The target was the transcription termination/antitermination protein NusG from Verrucomicrobiota.

Target sequence: MTDTALWYCVRTKPKNERLTSQLLRMEVGLAVFCPFIRFERARRTGRTWVTEAMFPGYIFARMDYSTQSRHVRSIRGVLTIVGFGDSPTVVPEEIVEDLRREVQDGETIVIQPQIEIGEEVNVIAGPFQGLRAVVSRVLPARERVAVLLEVLGMEREVEVSTKAVLPDQPHPMCKE

Starting minibinder: HKEEIKKELIKEARETLKSPSLPPAFRDILENALEDLKEGGDIEIVAKILSWIERIERRARNR

A model of the two together, with the target as the first chain:
């Protein structure tokens, strides 16, 4: 028996990644990989957990393109199969496996924000909760950061737990 | 400030698109996200895609 199925990237309607993945699995019978990230978003009195697609508007599906692509394109939420012209772009299996490792045993990875010097952050815990600050030093061995706060027009530098701050962006970016 | 960040992200995206080692699927994903951004799309989507492309490419180089 020859397995002619390969991985492809399917573009979906925004925020329809989970629904479209379910429909592809149930109605076409495909193996689908749709990685998500889960992270905390700052609130004035605490935190709210947010879950979003790792690649918003895109999912990965394993299909025999010649025999299944028409059915895939008919599924609600599918905009197109990523490619050039009428030629789909195969996603190497190694890349799919690398993405699986990023999400460990599931399809969702919990992201802790990475804090960099010069970054504007929200203070979400402690006596300075609710203030905005700029990171002045990172102390990774102690899981702390120094931040500059503006109080009455004057800057103060205070040390806080890395967990007491969140950057403005909802996803910590790896800039390395 | 936010306009400066947008310009830097677009520049980074264009540099990433020039890489000959960029898998074609990620090229198409990044190009679509960049076009959406230019038409008023969410800048954080481009930043997310760039971050994950970098992580995946780093892993592939270390294999």
């Amino acid at each position: 028996m020859t397995d002619t199925a390969l991985w492809y990237c399917v573009r979906t309607k925004p925020k329809n990644e989970r629904l479209t993945s379910q429909l592809l699995r149930m109605e076409v019978g495909l193996a689908v990989f749709c990685p998500f990230i889960r992270f905390e978003r700052a609130r004035r009195t605490g935190r709210t957990w947010v879950t979003e697609a790792m690649f918003p508007g895109y999912i990965f599906a394993r299909m025999d393109y010649s025999t299944q692509s028409r059915h895939v394109r008919s599924i609600r939420g599918v905009l197109t199969i990523v490619g050039f012209g009428d030629s789909p772009t195969v996603v190497p299996e190694e890349i799919v496996e690398d993405l699986r490792r990023e999400v460990q045993d599931g399809e969702t990875i919990v992201i802790q924000p990475q804090i960099e010097i010069g970054e504007e952050v929200n203070v979400i815990a402690g006596p300075f909760q609710g203030l905005r600050a700029v990171v002045s030093r990172v102390l990774p061995a102690r899981e702390r950061v120094a931040v500059l706060l503006e109080v009455l027009g004057m800057e103060r530098e205070v040390e806080v737990s890395t967990k007491a701050v969140l950057p403005d962006q909802p996803h910590p970016m790896c800039k390395e | 400030h936010k306009e400066e960040i947008k310009k830097e992200l677009i520049k980074e995206a264009r540099e990433t698109l020039k890489s000959p080692s960029l898998p074609p699927a990620f090229r198409d994903i990044l190009e679509n996200a960049l076009e959406d951004l230019k038409e008023g799309g969410d800048i954080e989507i481009v930043a997310k895609i760039l971050s994950w492309i970098e992580r995946i490419e780093r892993r592939a180089r270390n294999r």

All structures and outcomes here came from computer prediction, and none was confirmed by experiment.

Round 1 tried R63F at the binder's last residue, where Arg63 formed a salt bridge with the target's Asp98 but also lay near the positive charge of its Arg101. Predicted binding showed a loss relative to the starting design, which remained the incumbent, or best design so far. The variant could not be placed reliably on the target. Phenylalanine removes both attraction and repulsion, and the attraction may have mattered more.

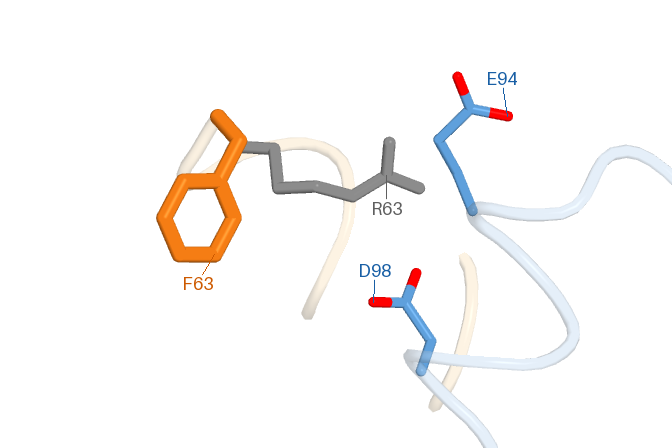
R63F is overlaid on the earlier pose, with the old side chain gray, the new one orange and the target's Glu94 and Asp98 blue. Throughout, dashed lines are the polar contacts of just the one model drawn; the text follows the consensus of the predictions, so the two can differ.

Round 2 made the swap R27K in helix 2 of the binder, where Arg27 had no lasting contact with the target. The short version was likely no change in predicted binding, so the incumbent stayed. Lys27 made no lasting contact either, although the binder's Lys48 now reached the target's Ile37. Exchanging two positive residues outside the interface presumably altered little.

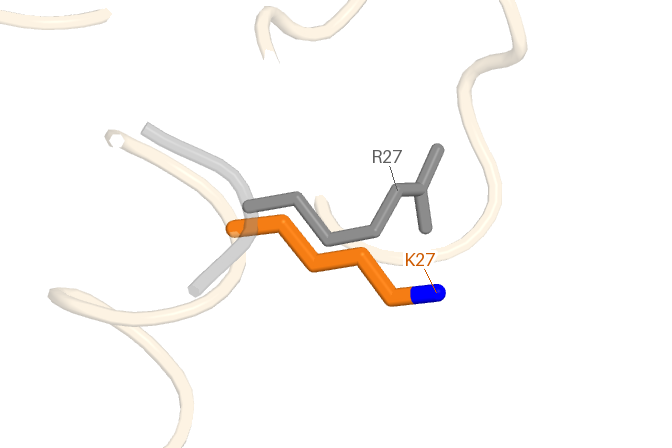
R27K is shown with no target residue near enough to draw.

Round 3 tested E44A in helix 3, where the binder's Glu44 rested against the target's Pro170. The variant's predicted affinity was lower than the incumbent's, and no dependable binding arrangement emerged. Glutamate can pack through the carbon stem beneath its charge, and alanine may have been too short to do that job.

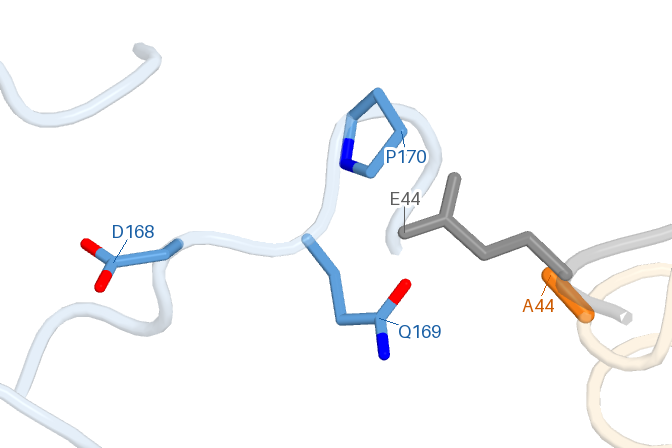
E44A is shown beside the target's Asp168, Gln169 and Pro170.

Round 4 introduced N32L in helix 2, replacing an asparagine that hydrogen-bonded to the target's Tyr58. Owing to this swap, the modelled complex weakened, and the binder's position became uncertain. Leucine has roughly the shape of asparagine but no polar tip, so the missing hydrogen bond was a plausible cause.

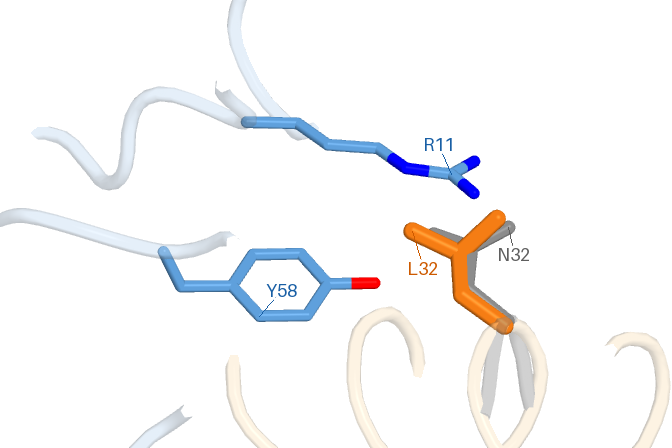
N32L is overlaid on the earlier pose near the target's Arg11 and Tyr58.

Round 5 examined P24T at the start of helix 2, where the binder's Pro24 lay against the target's Thr89. Predicted binding came out about level with the incumbent, and the swap was not kept. Thr24 only grazed Thr89. Nearby contacts were traded: the binder's Ile29 gained the target's Phe60, for example, while the binder's Phe26 lost the target's Phe55. These changes may have roughly cancelled.

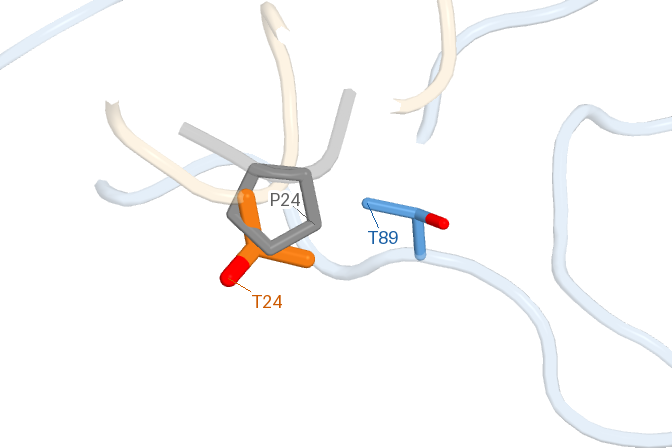
P24T is shown with the target's Thr89.

Round 6 moved one residue along to A25L, where the binder's alanine lightly brushed the target's Thr89 and Val91. In short, the prediction was for worse binding. There was no reliable pose to inspect, but leucine may have needed more room than this spot offered. A light contact does not necessarily mean that a cavity is waiting to be filled.

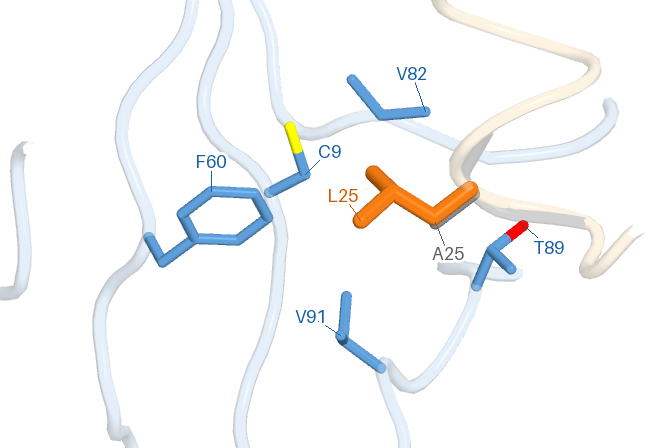
A25L is overlaid on the earlier pose among the target's Cys9, Phe60, Val82, Thr89 and Val91.

Round 7 tried F26I in helix 2, where the binder's Phe26 packed against the target's hydrophobic Phe55 and Ile95. Computed affinity was lower than the incumbent's, and the variant had no well-defined placement. Isoleucine is also hydrophobic, which suggested that the reach or flat face of the ring mattered.

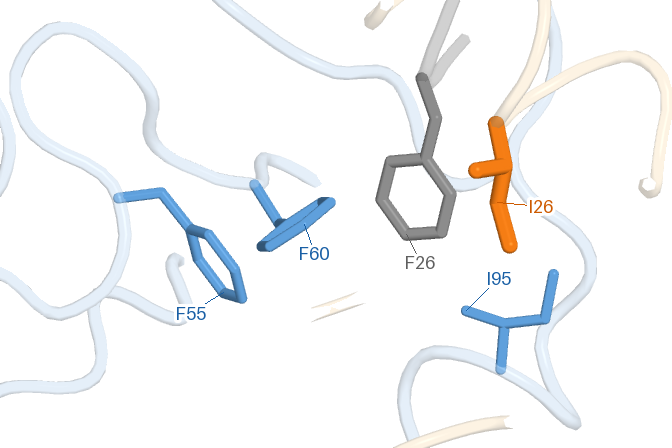
F26I is shown with the target's Phe55, Phe60 and Ile95.

Round 8 returned with E44V to the binder glutamate that touched the target's Pro170. With this swap the complex was predicted to weaken, and its geometry was left in doubt. Valine and alanine are both shorter than glutamate and uncharged, so lost reach or lost charge could have explained both results.

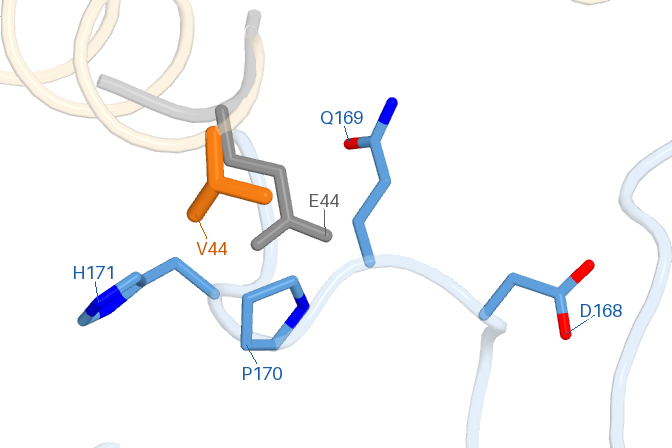
E44V is overlaid on the earlier pose beside the target's Asp168, Gln169, Pro170 and His171.

Round 9 tested R63L, again replacing the binder's terminal arginine, which paired with the target's Asp98. For predicted binding, the result was a loss against the incumbent. No trustworthy pose was found. Leucine could mimic part of arginine's carbon stem, but that probably did not make up for the salt bridge.

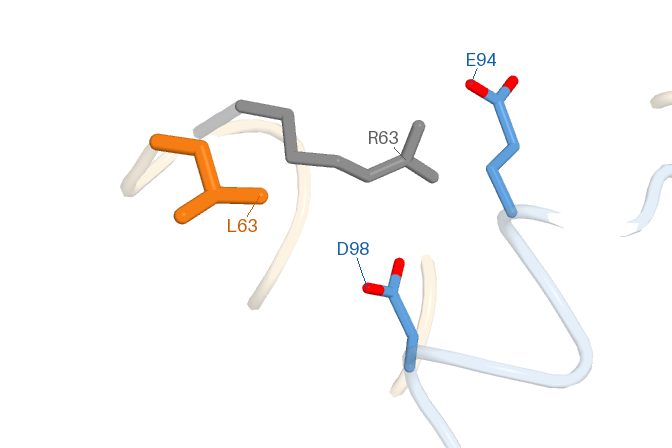
R63L is shown near the target's Glu94 and Asp98.

Round 10 put R63Y at the same site, next to the target's Asp98 and Arg101. The short version was likely worse binding in the prediction, again without a settled pose. Tyrosine can form a hydrogen bond, but like phenylalanine and leucine it lacks a positive charge. That shared deficit was the simplest reading of all three results.

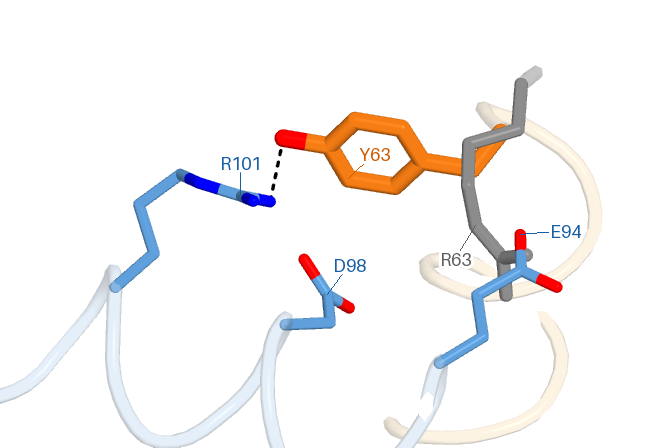
R63Y is shown with the target's Glu94, Asp98 and Arg101.

Round 11 introduced W52N in the middle of helix 3, where the binder's Trp52 lay across the target's Ile37, Met54, Phe55 and Glu102. Predicted affinity was higher, and the variant became the incumbent.

Asn52 still packed against the target's Met54 and Phe55, and it added a hydrogen bond to the Met54 backbone. The binder shifted, bringing its Ile49 and Ile56 onto the target's Phe55 while giving up some contacts, including that of its Glu44 with the target's Pro170. A small amide probably suited this exposed backbone better than a bulky ring, and it may have let neighbouring side chains take over the hydrophobic packing.

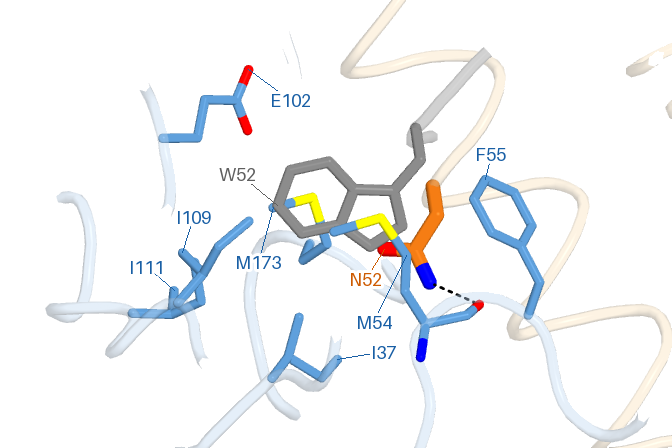
W52N is shown among the target's Ile37, Met54, Phe55, Glu102, Ile109, Ile111 and Met173.

Round 12 added R59H to the W52N design. Late in helix 3, the binder's Arg59 had leaned on the target's Glu102 and formed a salt bridge with it. Owing to the swap, the modelled complex strengthened greatly, and W52N/R59H became the incumbent.

His59 hydrogen-bonded to the target's Glu102 and packed against its Ile111. The pose shifted again and brought in helix 1: the binder's Ile5 met the target's Met173, and the binder's Leu9 and Glu12 met the target's His171. Some packing was lost, including that between the binder's Phe26 and the target's Ile95. Histidine's compact ring can serve a polar and a hydrophobic neighbour at once, although the new helix 1 contacts may also have contributed to the gain.

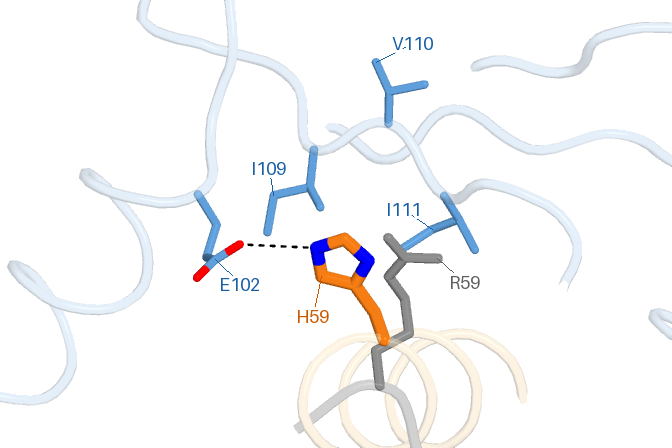
R59H is shown with the old binder overlaid on the new pose, beside the target's Glu102, Ile109, Val110 and Ile111.

Round 13 tried K48Y in helix 3, where the binder's Lys48 packed against the target's Glu52 and Pro56 and formed a salt bridge with that glutamate. Predicted binding showed a large loss relative to the incumbent. The variant could not be positioned with confidence. A rigid, neutral ring was probably a poor substitute for a flexible positive chain next to an acidic residue.

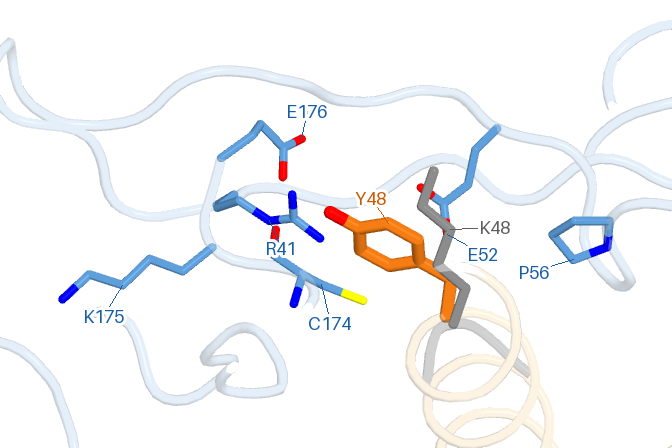
K48Y is overlaid on the earlier pose with the target's Arg41, Glu52, Pro56, Cys174, Lys175 and Glu176.

Round 14 tested R55N, also in helix 3. The binder's Arg55 lay along the target's Ile37 and Phe39 and formed a salt bridge with its Asp168, close to its like-charged Arg41. Put briefly, far worse binding was predicted, and no reliable pose emerged. Asparagine probably lacked both the length for that packing and the charge for that pairing.

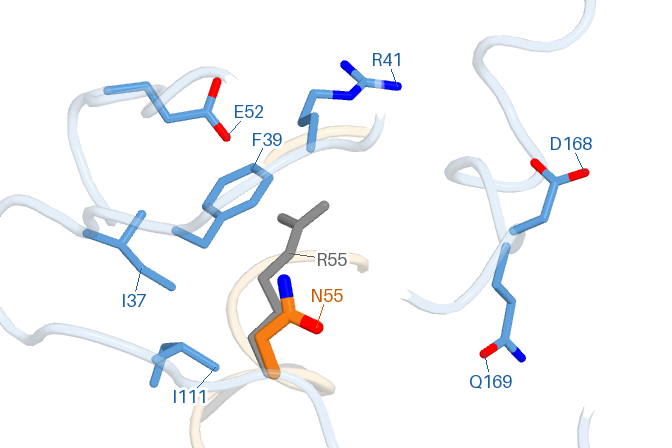
R55N is shown among the target's Ile37, Phe39, Arg41, Glu52, Ile111, Asp168 and Gln169.

Round 15 made the swap E12L in helix 1, where the binder's Glu12 hydrogen-bonded to the target's His171. Expected affinity was lower than the incumbent's. Leu12 still touched His171, but only through packing. The comparison suggested that this histidine was better served by a polar partner than by nonpolar contact alone.

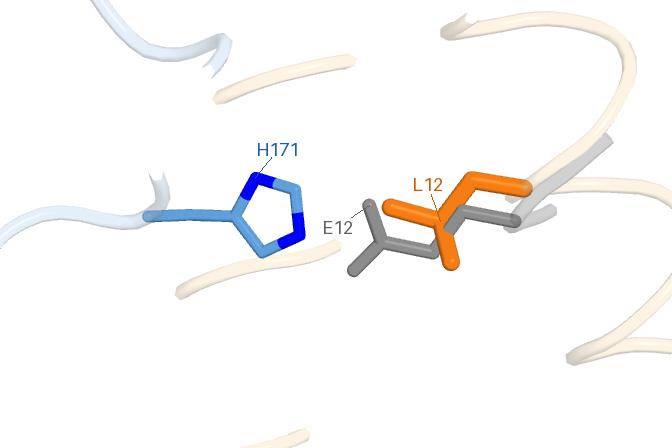
E12L is shown beside the target's His171.

Round 16 introduced D36Y in helix 2, where the binder's Asp36 sat against the target's Arg11 in a salt bridge. As a result, the computed complex weakened sharply, with no clear placement for the binder. An aromatic ring can stack against arginine, but here that possibility apparently could not replace a small, oppositely charged partner.

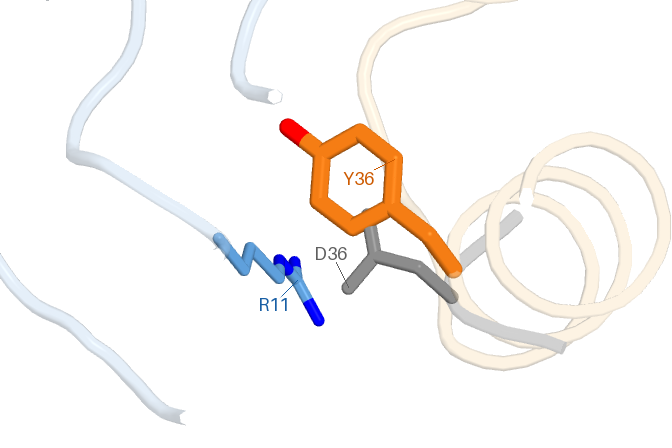
D36Y is overlaid on the earlier pose next to the target's Arg11.

Round 17 examined I49T in helix 3, where the binder's Ile49 packed against the target's Phe55 and Tyr58. Predicted binding showed a gain over the incumbent, and the swap was carried forward with W52N and R59H.

Thr49 itself only skimmed the target's Pro56. In helix 2, however, the binder's Pro24 gained the target's Ile95, and the binder's Ala25 left the target's Val91 for its Phe55 and Leu99. The binder's Leu9 and Phe26 lost their packing with the target's His171 and Leu99, respectively. Threonine's own contact did not explain the gain, though a smaller side chain may have let helix 2 settle more favorably.

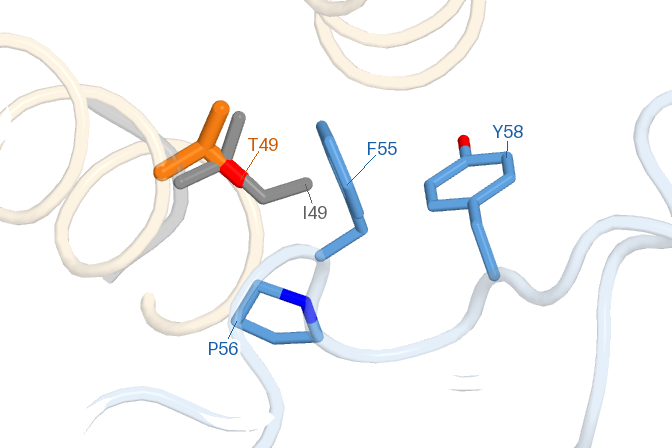
I49T is shown with the target's Phe55, Pro56 and Tyr58.

Round 18 tried N52F. In the incumbent, the binder's Asn52 touched the target's Ile37 and hydrogen-bonded to the backbone of its Ala53 and Met54. The short version was much worse predicted binding. The binder adopted a different pose, with Phe52 against the target's Phe55, Phe60, Ile95 and Leu99. That hydrophobic contact apparently did not compensate for losing the backbone bonds, in keeping with the earlier preference for asparagine over tryptophan.

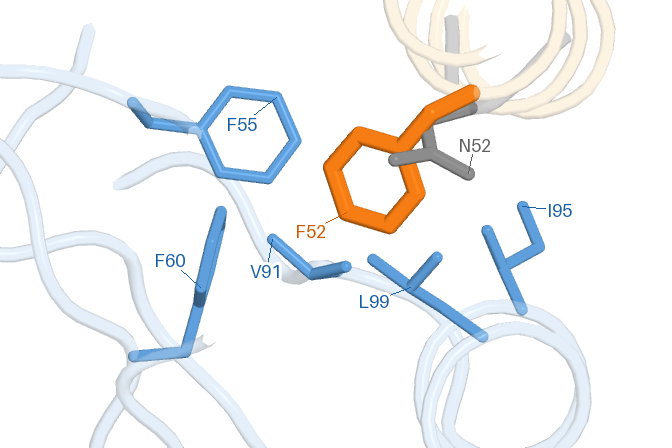
N52F is shown with the old binder overlaid on the new pose, among the target's Phe55, Phe60, Val91, Ile95 and Leu99.

Round 19 tested H59L, at a binder histidine that now rested on the target's Ile109 and Ile111. Predicted affinity was far lower than the incumbent's. Leu59 packed against the target's Glu102 and Ile111, but the binder's Pro24 and Ala25 lost the contacts gained with I49T. Since both leucine and arginine fared worse than histidine, its compact polar ring may have helped set how the whole binder lay.

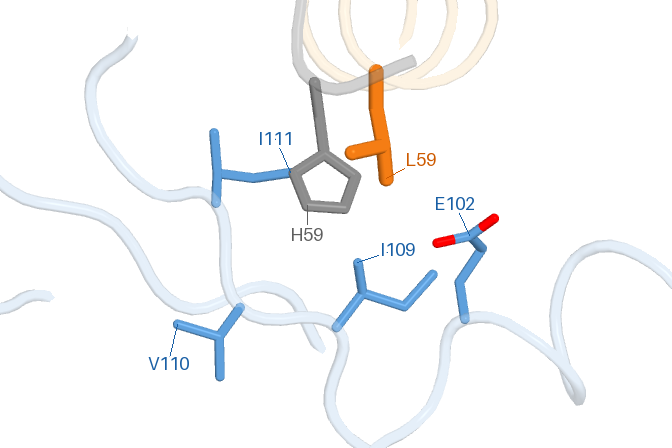
H59L is shown beside the target's Glu102, Ile109, Val110 and Ile111.

The best design overall was I49T/W52N/R59H, which was predicted to bind far better than the start and had a confidently modelled interface.

Final sequence: HKEEIKKELIKEARETLKSPSLPPAFRDILENALEDLKEGGDIEIVAKTLSNIERIERHARNR

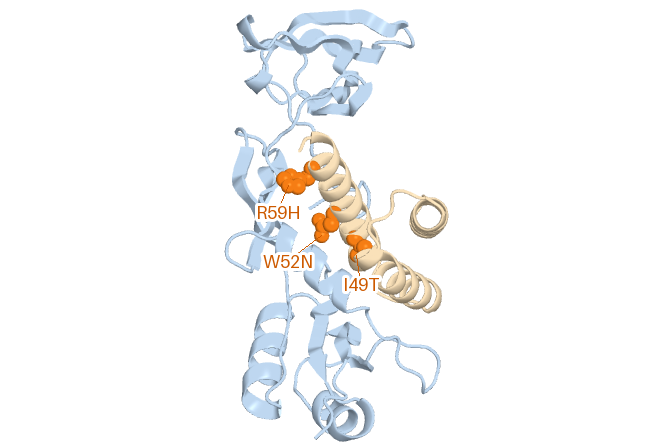
The whole final complex is shown with the target pale blue, the binder pale orange and the side chains that differ from the start as orange spheres.

Along binder helix 3, the predictions favored a small amide at position 52 to bond with the backbone of the target's Ala53 and Met54, histidine at 59 against the target's Ile109 and Ile111, and threonine over isoleucine at 49. They also favored a long, positive arginine at 55, spanning the target's Ile37, Phe39 and Asp168. On helix 2, the binder's small Ala25 and aromatic Phe26 covered the target's Phe55, together with Ile29 of the binder, which was never varied.

Around this core, the predictions favored matched polar partners: the binder's Glu12, Asn32 and Asp36 for the target's His171, Tyr58 and Arg11, respectively. The binder's charged Glu44, Lys48 and Arg63 were also preferred to every replacement tried, although those tests preceded changes in their contacts. The things to avoid were a bulky aromatic at binder position 52, extra bulk at 25, loss of the ring at 26 or 59, and hydrophobic residues in place of side chains that made salt bridges or hydrogen bonds.